# Substitutions in an antibody Fv modelled against an antitoxin protein

The target was an antitoxin Xre/MbcA/ParS-like toxin-binding domain-containing protein from Pseudomonadota.

Target sequence: MTSNEDITSLTALVQRMVDESGNPQGFDARAWLDHWLVSAVPALGGRRPLDVLKEPAGLDLLRGVLLNAQSGTFS

Starting Fv, with heavy (H:) and light (L:) chains each numbered sequentially: VH: DVQLVESGGGLVQPGGSLRLSCTVSGIDVSYNAFTWVRQAPGKGLEYIGYITPLNYTKYADSVKGRFTISKDTSKNTVYLQMNSLRAEDTAVYYCARYDYYEPEFDLWGQGTLVTVSS VL: DIQMTQSPSTLSASVGDRVTITCQSSQNVYNNNRLSWYQQKPGKAPKLLIYWATTLQSGVPSRFSGSGSGTEFTLTISSLQPDDFATYYCAGYFSGLVATFGQGTKLEIK

Backbone model:
């Protein structure tokens, strides 16, 4: 079951990565994340991150996937 | 086959309330984002707001504080709760599926008419 | 406030004509390319034609094309067909997930 704390944590990570790119452009990290969580992600073998988040250590896996992303991924 | 069907429109007095429904088939409202757009008679399109898969919402300034978007995943339905209605809210109200990564408003319902009049 | 202004407001043309409709935004759209074009016929919901300024939606005839970036965009119909007489709207995406529509361009038979 996805917790609000997990969503808040991932949102903060996404926002921080965009801010550190030097190009935040009015980016809405929560809206971006909500869509990413339900998308088929190649780095997850085509699974949705929302389903991965239900697994033990799923939050850590998703953090790793996001940290491995290039800054342009958030556009 | 994906369909969006709006219902709940009708005649309402100024200051009144009305709830519109957007019944969705063929896709799961839990995994999709939706928007409401309205069109006053003989006028152009006006964006109202959206709801994301995890219930994040955002509204146009013209309706903020008066309108609320919500959903019931057990009924696969998106709602527009309209309060403190005014004559300028008279319009056909459309729901549409919204895709953040690929084009917005790619699938629309047929619309439901709301008339606000004494 | 963000303003989306379409030109012209009404356009009269004949079958076979090449027509252009422009959309001008008071601010850059998101990523300079988040602009869509919609077609609407009386009594019907709008239909998406073009997204990201230039990409043709699936099932839309190739006579439709989009161009532009930043604050100025153009919808072109290379050879009008009878089915193309309708009202056209641009929709710009700026911040968050909220779009702003242009006022519309009514394309009428001459």
């Amino acid at each position: 079951m996805t917790s609000n704390e997990d969503i808040t944590s991932l949102t903060a990570l996404v926002q921080r990565m965009v801010d550190e790119s030097g190009n935040p452009q009015g980016f809405d990290a929560r809206a971006w994340l909500d869509h990413w969580l339900v998308s088929a992600v190649p780095a997850l073998g085509g699974r949705r991150p929302l389903d991965v988040l239900k697994e033990p250590a799923g939050l850590d896996l998703l953090r790793g996937v996001l940290l491995n992303a290039q800054s342009g991924t958030f556009s | 086959d994906v369909q969006l069907v709006e219902s709940g429109g009708g005649l309402v007095q100024p200051g009144g309330s009305l709830r519109l429904s957007c019944t969705v088939s063929g896709i799961d409202v839990s995994y999709n984002a939706f928007t409401w757009v309205r069109q006053a008679p003989g006028k152009g399109l006006e964006y109202i707001g959206y709801i994301t898969p995890l219930n994040y919402t955002k509204y146009a300034d013209s309706v903020k504080g008066r309108f609320t978007i919500s959903k019931d995943t057990s009924k696969n339905t998106v709602y527009l709760q309209m309060n403190s209605l005014r004559a300028e809210d008279t319009a056909v109200y459309y729901c549409a599926r919204y895709d953040y990564y690929e084009p917005e408003f790619d699938l629309w319902g047929q619309g439901t008419l709301v008339t606000v009049s004494s | 406030d963000i303003q989306m202004t379409q030109s012209p407001s009404t356009l009269s043309a004949s079958v076979g004509d090449r027509v252009t409709i422009t959309c001008q935004s008071s601010q850059n759209v998101y990523n300079n390319n988040r602009l869509s074009w919609y077609q609407q016929k009386p009594g019907k919901a709008p239909k998406l034609l073009i997204y990201w300024a230039t990409t043709l939606q699936s099932g839309v005839p190739s006579r439709f094309s989009g161009s532009g970036s930043g604050t100025e965009f153009t919808l072109t119909i290379s050879s009008l067909q009878p089915d193309d007489f309708a009202t056209y709207y641009c929709a710009g995406y700026f911040s968050g997930l909220v779009a702003t529509f242009g006022q519309g361009t009514k394309l009428e038979i001459k």

All structures and binding outcomes came from computational prediction, and none was measured.

## 1. H:Tyr100Phe + L:Tyr30Met

The H:Tyr100Phe + L:Tyr30Met design was predicted to strengthen binding and became the parent sequence. The starting Fv had no reliable placement on the target, whereas here H:Phe100 in CDR-H3 lay against Ala31 and His35 of a target helix. L:Met30 in CDR-L1 made no persistent contact. Removing the hydroxyl may have made the CDR-H3 ring easier to bury, but the two substitutions were not tested separately.

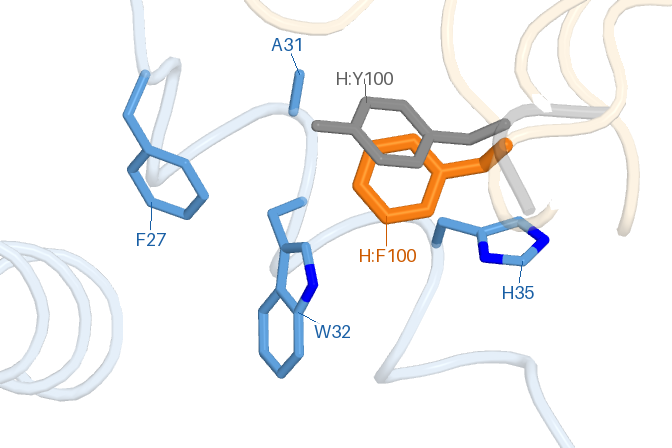
H:Tyr100Phe, with the old side chain in gray, the new one in orange, and target Phe27, Ala31, Trp32 and His35 in blue. In every panel, a dashed line is a polar contact in that particular model; the discussion ignores those that don't recur across predictions.

## 2. H:Leu54Phe + L:Ser95Asp

Combining H:Leu54Phe + L:Ser95Asp was predicted to weaken binding. In the parent sequence, H:Leu54 in CDR-H2 rested on target Asp34 and Leu37, and L:Ser95 in CDR-L3 on target Gly26. The design could not be placed with confidence and was dropped. The bulkier ring may have crowded the helix, or the new carboxylate may have been unfavorable near target Asp28.

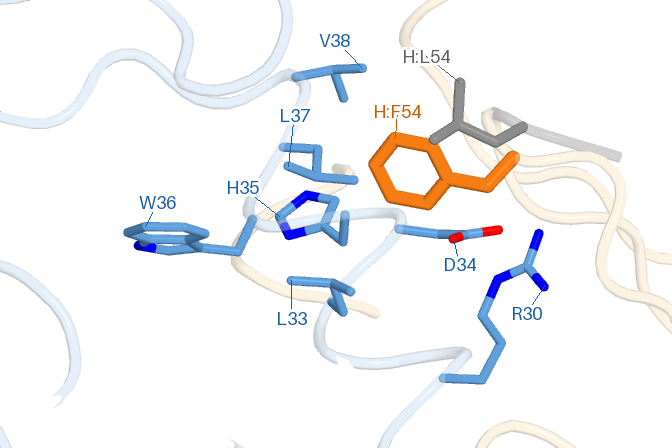
H:Leu54Phe laid onto the parent's pose, with target residues including Asp34, Leu37 and Val38.

## 3. H:Tyr50Phe + H:Thr52Arg

H:Tyr50Phe + H:Thr52Arg was predicted to weaken binding greatly. Both original CDR-H2 residues touched target Ala31 and hydrogen-bonded to a target aspartate, H:Tyr50 to Asp28 and H:Thr52 to Asp34. The design lacked both hydroxyls and gave no dependable pose. Although arginine can pair with aspartate, it may have been too long for a site that threonine had filled.

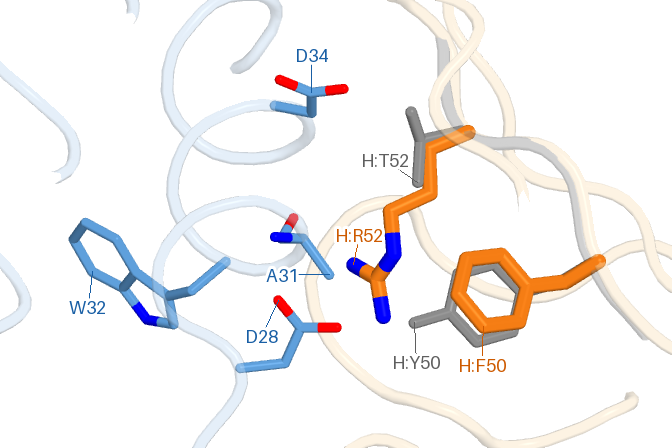
H:Tyr50Phe + H:Thr52Arg superimposed on the parent's pose, with target Asp28, Ala31, Trp32 and Asp34.

## 4. H:Tyr56Arg + H:Phe100Tyr

Binding was predicted to weaken with H:Tyr56Arg + H:Phe100Tyr. H:Tyr56 in CDR-H2 had hydrogen-bonded to target Asp28 while lying across Asp28, Arg30 and Ala31, and H:Phe100 had covered target Ala31 and His35. No convincing complex emerged afterward. Replacing a flat ring with a positive charge beside target Arg30 was one plausible cost, and the restored CDR-H3 hydroxyl was another.

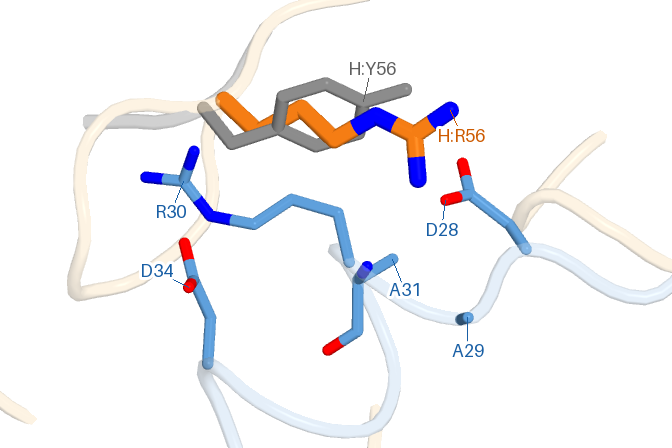
H:Tyr56Arg laid onto the parent's pose, with target Asp28, Ala29, Arg30, Ala31 and Asp34.

## 5. H:Tyr101Asp + L:Gly96Asn

The pair H:Tyr101Asp + L:Gly96Asn was predicted to strengthen binding, and both substitutions entered the parent sequence. In CDR-H3, H:Tyr101 had contacted target His35 and Ser39, hydrogen-bonding to the latter, while H:Asp101 only grazed His35. In CDR-L3, the backbone hydrogen bond from L:Gly96 to target Gly26 gave way to L:Asn96, which sat against target Asp28 and hydrogen-bonded to its backbone. A better hold on this target loop may have outweighed the lost tyrosine contacts, although neither substitution could be credited alone.

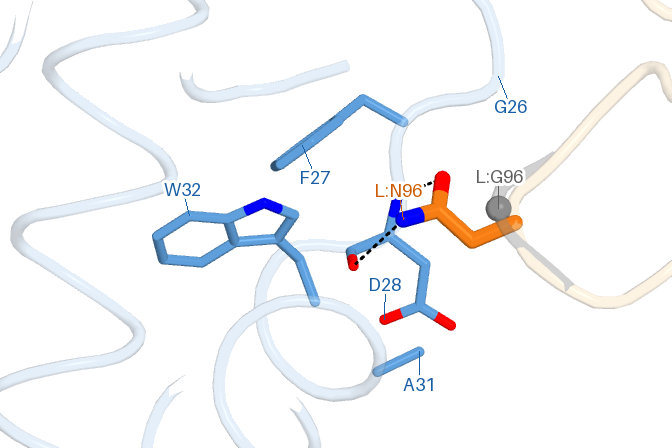
L:Gly96Asn with target Gly26, Phe27, Asp28, Ala31 and Trp32.

## 6. H:Pro53Gly + L:Met30Tyr

Introducing H:Pro53Gly + L:Met30Tyr was predicted to weaken binding. H:Pro53 in CDR-H2 had fitted against target Asp34 and Val38. Glycine kept neither contact and probably made the loop more flexible. L:Tyr30 brushed target Ser75, where methionine had made no lasting contact, and the hydrogen bond from L:Ser95 to the backbone of target Gly26 disappeared.

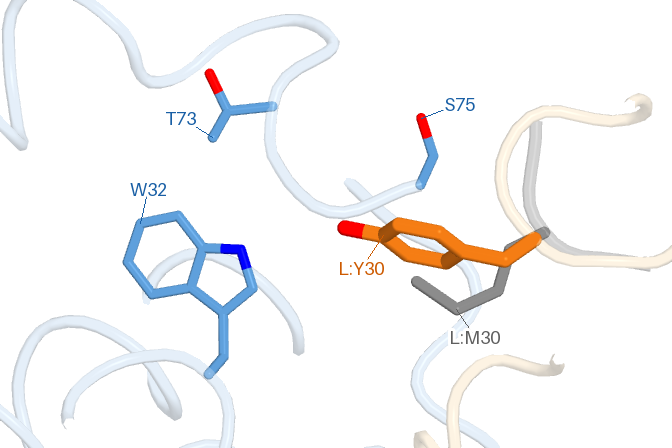
L:Met30Tyr, with the old binder laid onto the new pose, beside target Trp32, Thr73 and Ser75.

## 7. L:Met30Thr

On its own, L:Met30Thr was predicted to weaken binding. Threonine gained a contact with target Ser75, the terminal residue, but L:Ser95 again lost its hydrogen bond to the target Gly26 backbone. Both replacements for methionine thus coincided with the same exchange. This suggested that reaching Ser75 from this CDR-L1 position disturbed a more valuable CDR-L3 interaction.

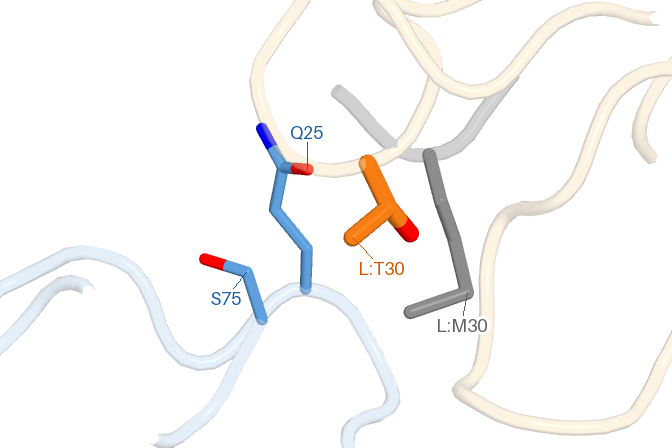
L:Met30Thr with target Gln25 and Ser75.

## 8. H:Phe100Tyr + L:Phe94Gly

With H:Phe100Tyr + L:Phe94Gly, binding was predicted to weaken sharply. H:Tyr100 kept the contact with target His35 and added Trp32. L:Phe94 had only skimmed target Gly26, and glycine made no stable contact, but nearby L:Asn96 lost both its packing and its hydrogen bond at target Asp28. L:Phe94 may have helped to shape CDR-L3, although the added CDR-H3 hydroxyl could also have been responsible.

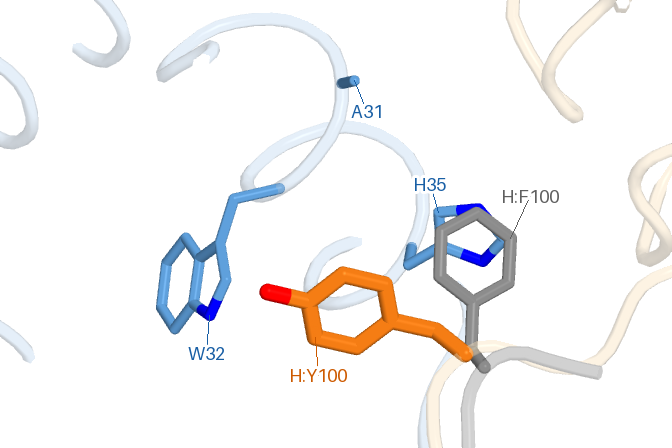
H:Phe100Tyr with target Ala31, Trp32 and His35.

## 9. H:Tyr56Phe + L:Phe94Tyr

The H:Tyr56Phe + L:Phe94Tyr design was predicted to weaken binding greatly. It removed the hydroxyl through which H:Tyr56 had bonded to target Asp28 and added one to L:Phe94, at the edge of the interface near target Gly26. Both rings remained, yet the Fv had no reliable pose. The lost hydrogen bond was the simplest explanation, though the light-chain substitution may have contributed.

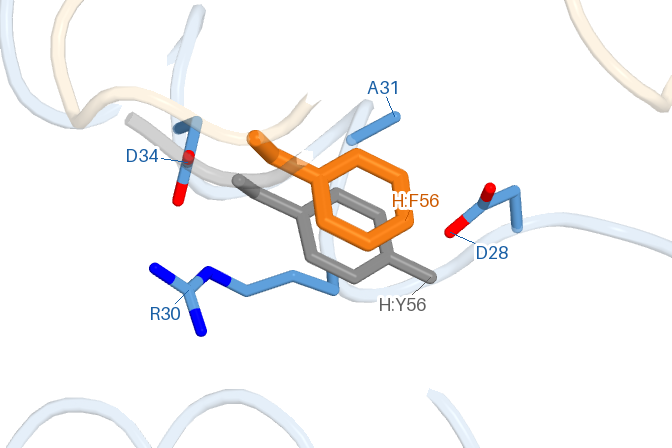
H:Tyr56Phe with target Asp28, Arg30, Ala31 and Asp34.

## 10. H:Phe100Tyr + L:Asn96Ser

Together, H:Phe100Tyr + L:Asn96Ser were predicted to weaken binding substantially. In the parent sequence, these positions engaged target His35 and Asp28, respectively, but the new complex was too uncertain for contacts to be assigned. Serine may have been unable to reproduce asparagine's combination of packing and hydrogen bonding, and tyrosine again brought a polar group toward the helix.

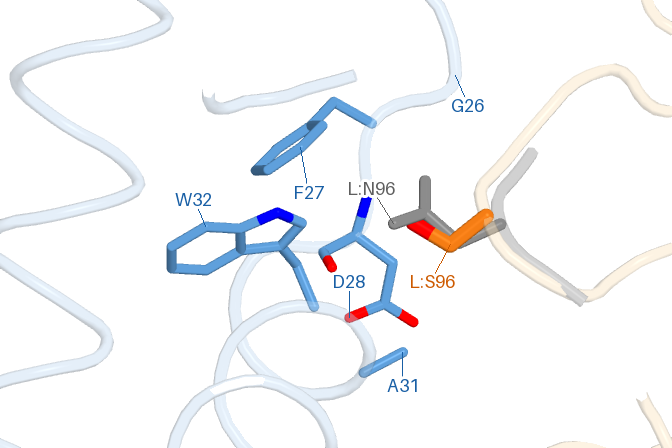
L:Asn96Ser superimposed on the parent's pose, with target Gly26, Phe27, Asp28, Ala31 and Trp32.

## 11. H:Tyr50Lys + L:Asn31Thr

H:Tyr50Lys + L:Asn31Thr was predicted to weaken binding by a wide margin. H:Tyr50 had hydrogen-bonded to target Asp28 and leaned on Ala31, whereas L:Asn31 in CDR-L1 had made only glancing contact with target Ser75. The design yielded no trustworthy pose. Lysine offered a charge complementary to Asp28, but its flexible chain may have been a poor replacement for a rigid ring. The share due to L:Thr31 was unknown.

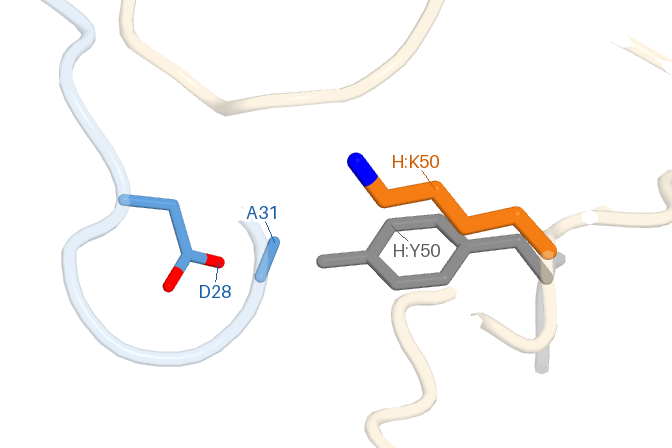
H:Tyr50Lys laid onto the parent's pose, with target Asp28 and Ala31.

## 12. H:Tyr56Ser + L:Asn96Arg

Binding was predicted to weaken greatly with H:Tyr56Ser + L:Asn96Arg. Both original residues hydrogen-bonded to target Asp28, tyrosine to its side chain and asparagine to its backbone, and without them no credible placement was found. Serine retained a hydroxyl but probably lacked the reach and surface of tyrosine, while arginine may have been too large to fit beside the target loop.

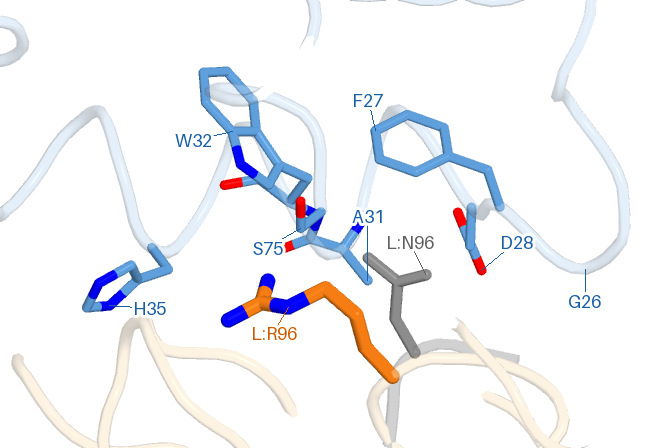
L:Asn96Arg laid onto the parent's pose, with target residues including Gly26, Asp28, Trp32 and His35.

## 13. H:Phe100Val + L:Leu97Phe

The combination H:Phe100Val + L:Leu97Phe was predicted to weaken binding sharply. H:Val100 still met target His35, and L:Phe97 in CDR-L3 added target Trp32 to leucine's contact with Ala31. However, the Fv shifted. H:Tyr50 and L:Asn96 lost their hydrogen bonds to target Asp28, and the L:Ser95 bond moved from the backbone of target Gly26 to that of Gln25. Redistributing bulk against the helix appeared to pull the polar contacts out of register.

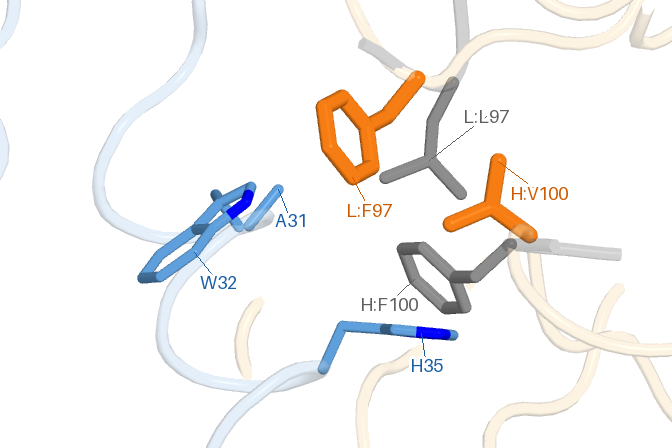
H:Phe100Val + L:Leu97Phe with target Ala31, Trp32 and His35.

## 14. H:Tyr31Ile + L:Phe94Gln

The H:Tyr31Ile + L:Phe94Gln design was predicted to weaken binding. H:Tyr31 in CDR-H1 had spanned target Val38 and Arg48, but isoleucine reached only Val38. L:Gln94 lightly touched target Gln25 as well as Gly26. Elsewhere, H:Leu54 gained a backbone hydrogen bond to target Asp34 and contact with Val38, and L:Met30 met target Phe27. These gains apparently did not offset losing the ring against Arg48, the ring in CDR-L3, or both.

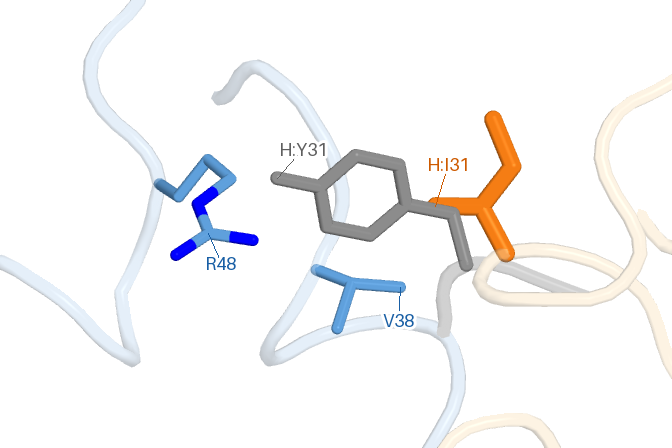
H:Tyr31Ile with target Val38 and Arg48.

## 15. H:Tyr56Arg + H:Phe100Tyr

Repeated on a parent sequence that now carried H:Asp101 and L:Asn96, H:Tyr56Arg + H:Phe100Tyr was predicted to weaken binding greatly. H:Tyr56 had still engaged target Asp28, Arg30 and Ala31, and H:Phe100 had rested on target His35. As in design 4, no dependable pose resulted, so the contacts between L:Asn96 and target Asp28 did not appear to compensate.

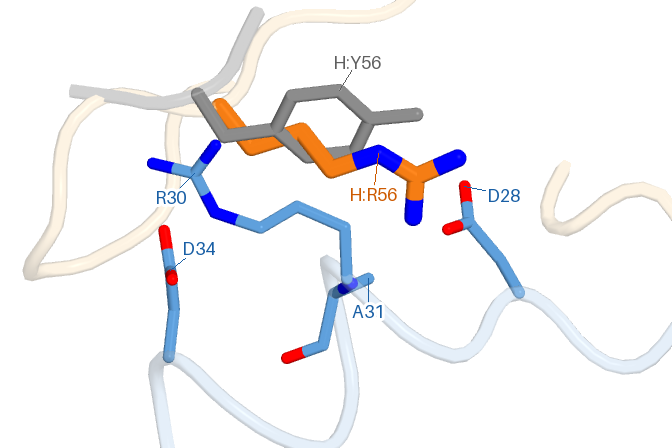
H:Tyr56Arg superimposed on the parent's pose, with target Asp28, Arg30, Ala31 and Asp34.

## 16. H:Leu54Arg

The single substitution H:Leu54Arg was predicted to weaken binding severely. Leucine had nestled against target Asp34, Leu37 and Leu50, whereas the arginine design could not be placed reliably. Despite the nearby aspartate, the two target leucines probably made this a poor site for a long, charged side chain. Together with design 2, this suggested a preference for a compact aliphatic residue.

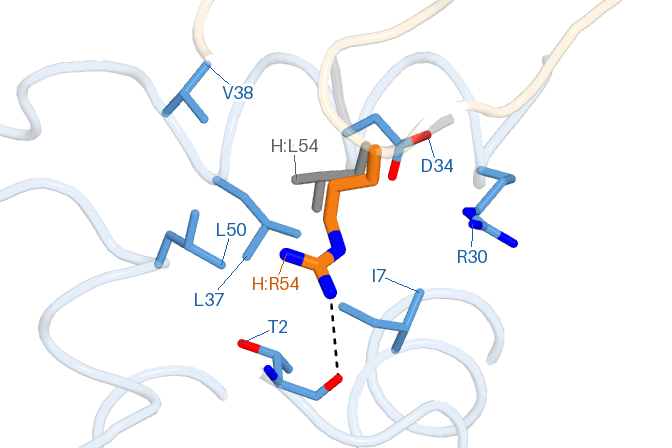
H:Leu54Arg with target residues including Ile7, Arg30, Asp34, Leu37 and Leu50.

## 17. H:Glu104Gly

H:Glu104Gly was predicted to strengthen binding and was carried into the parent sequence. Neither glutamate nor glycine at this CDR-H3 position made persistent contact with the target, so direct contacts did not explain the gain. Glycine may have allowed a more favorable loop conformation, or removing a negative charge may have eased the approach to a surface bearing target Asp28 and Asp34.

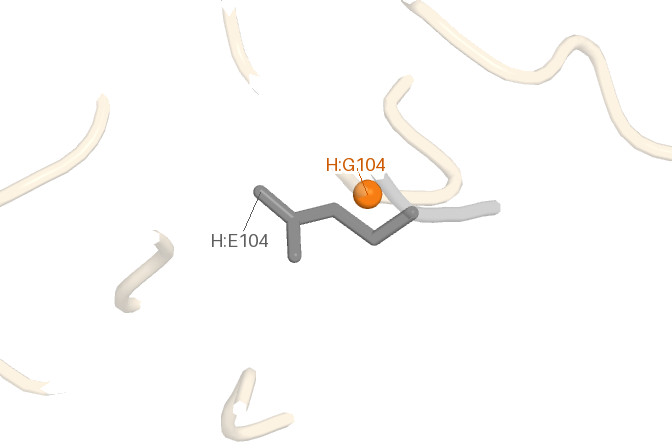
H:Glu104Gly, with no target residue near enough to be drawn.

## 18. H:Phe100Asn + L:Asn96Thr

With H:Phe100Asn + L:Asn96Thr, binding was predicted to weaken. H:Asn100 stayed against target His35. L:Thr96 preserved asparagine's interactions with target Asp28 and added contact with Ala31 and a hydrogen bond between its backbone and that of Gly26. L:Met30 also reached target Gly26, and L:Asn31 hydrogen-bonded to target Asn23. These added contacts did not account for the outcome, though a small amide may have covered His35 less well than an aromatic ring. The parent sequence was retained.

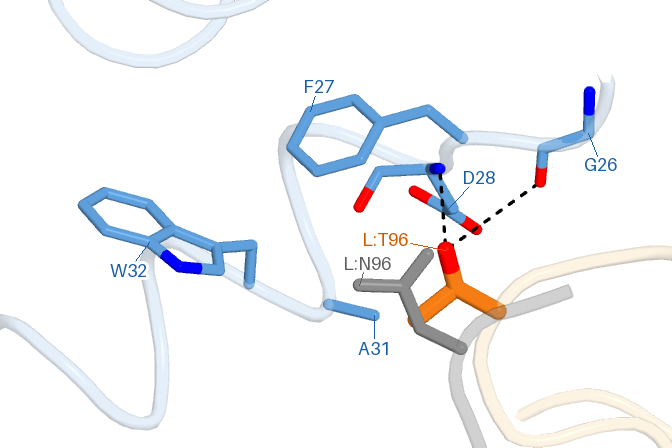
L:Asn96Thr with target Gly26, Phe27, Asp28, Ala31 and Trp32.

## Final design and predicted preferences

Design 17 was the best overall, carrying H:Tyr100Phe + H:Tyr101Asp + H:Glu104Gly + L:Tyr30Met + L:Gly96Asn. It was predicted to bind far more strongly than the starting Fv, and its interface was modelled with moderate confidence.

Final sequence: VH: DVQLVESGGGLVQPGGSLRLSCTVSGIDVSYNAFTWVRQAPGKGLEYIGYITPLNYTKYADSVKGRFTISKDTSKNTVYLQMNSLRAEDTAVYYCARYDFDEPGFDLWGQGTLVTVSS VL: DIQMTQSPSTLSASVGDRVTITCQSSQNVMNNNRLSWYQQKPGKAPKLLIYWATTLQSGVPSRFSGSGSGTEFTLTISSLQPDDFATYYCAGYFSNLVATFGQGTKLEIK

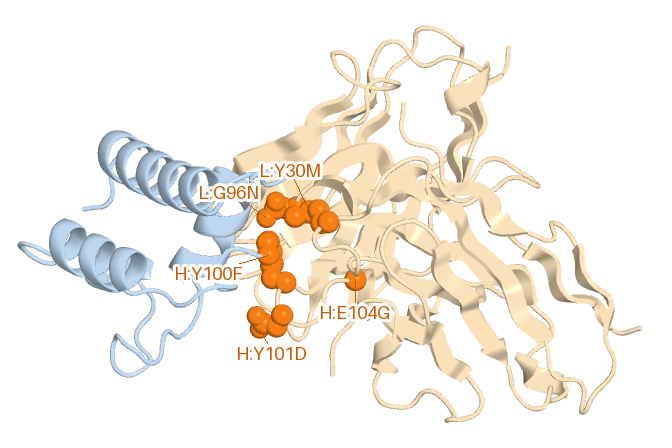
The whole final complex, with the target in pale blue, the binder in pale orange, and side chains that differ from the start as orange spheres.

The predictions favored well-placed polar partners for the target's Asp28 and Asp34. In the final model, target Asp28 formed a hydrogen bond with H:Tyr56, a salt bridge with H:Lys58 and, through its backbone, a hydrogen bond with L:Asn96. H:Thr52 bonded to target Asp34, L:Ser95 to the target Gly26 backbone, and L:Asn31 and L:Arg34 to target Ser75.

Along the helix, the predictions favored aliphatic H:Leu54 against target Leu37 and Leu50, rigid H:Pro53 against Asp34 and Val38, aromatic H:Tyr31 across Val38 and Arg48, and nonpolar H:Phe100 on His35. They also favored L:Met30 and H:Gly104, although neither made a lasting contact. Only these two positions and H:Leu54 were tested singly, so the other preferences remained less certain.

The changes to avoid, according to the predictions, were long cationic replacements in CDR-H2, loss of its hydroxyl groups, a return to tyrosine at H:100, and CDR-L3 substitutions that displaced the hydrogen bonds to target Gly26 and Asp28. Designs replacing H:Tyr50 or L:Phe94 also fared poorly, even though neither was among the final contacts. Overall, the predictions favored preserving the hydrogen bonds to this target loop over adding contacts around it.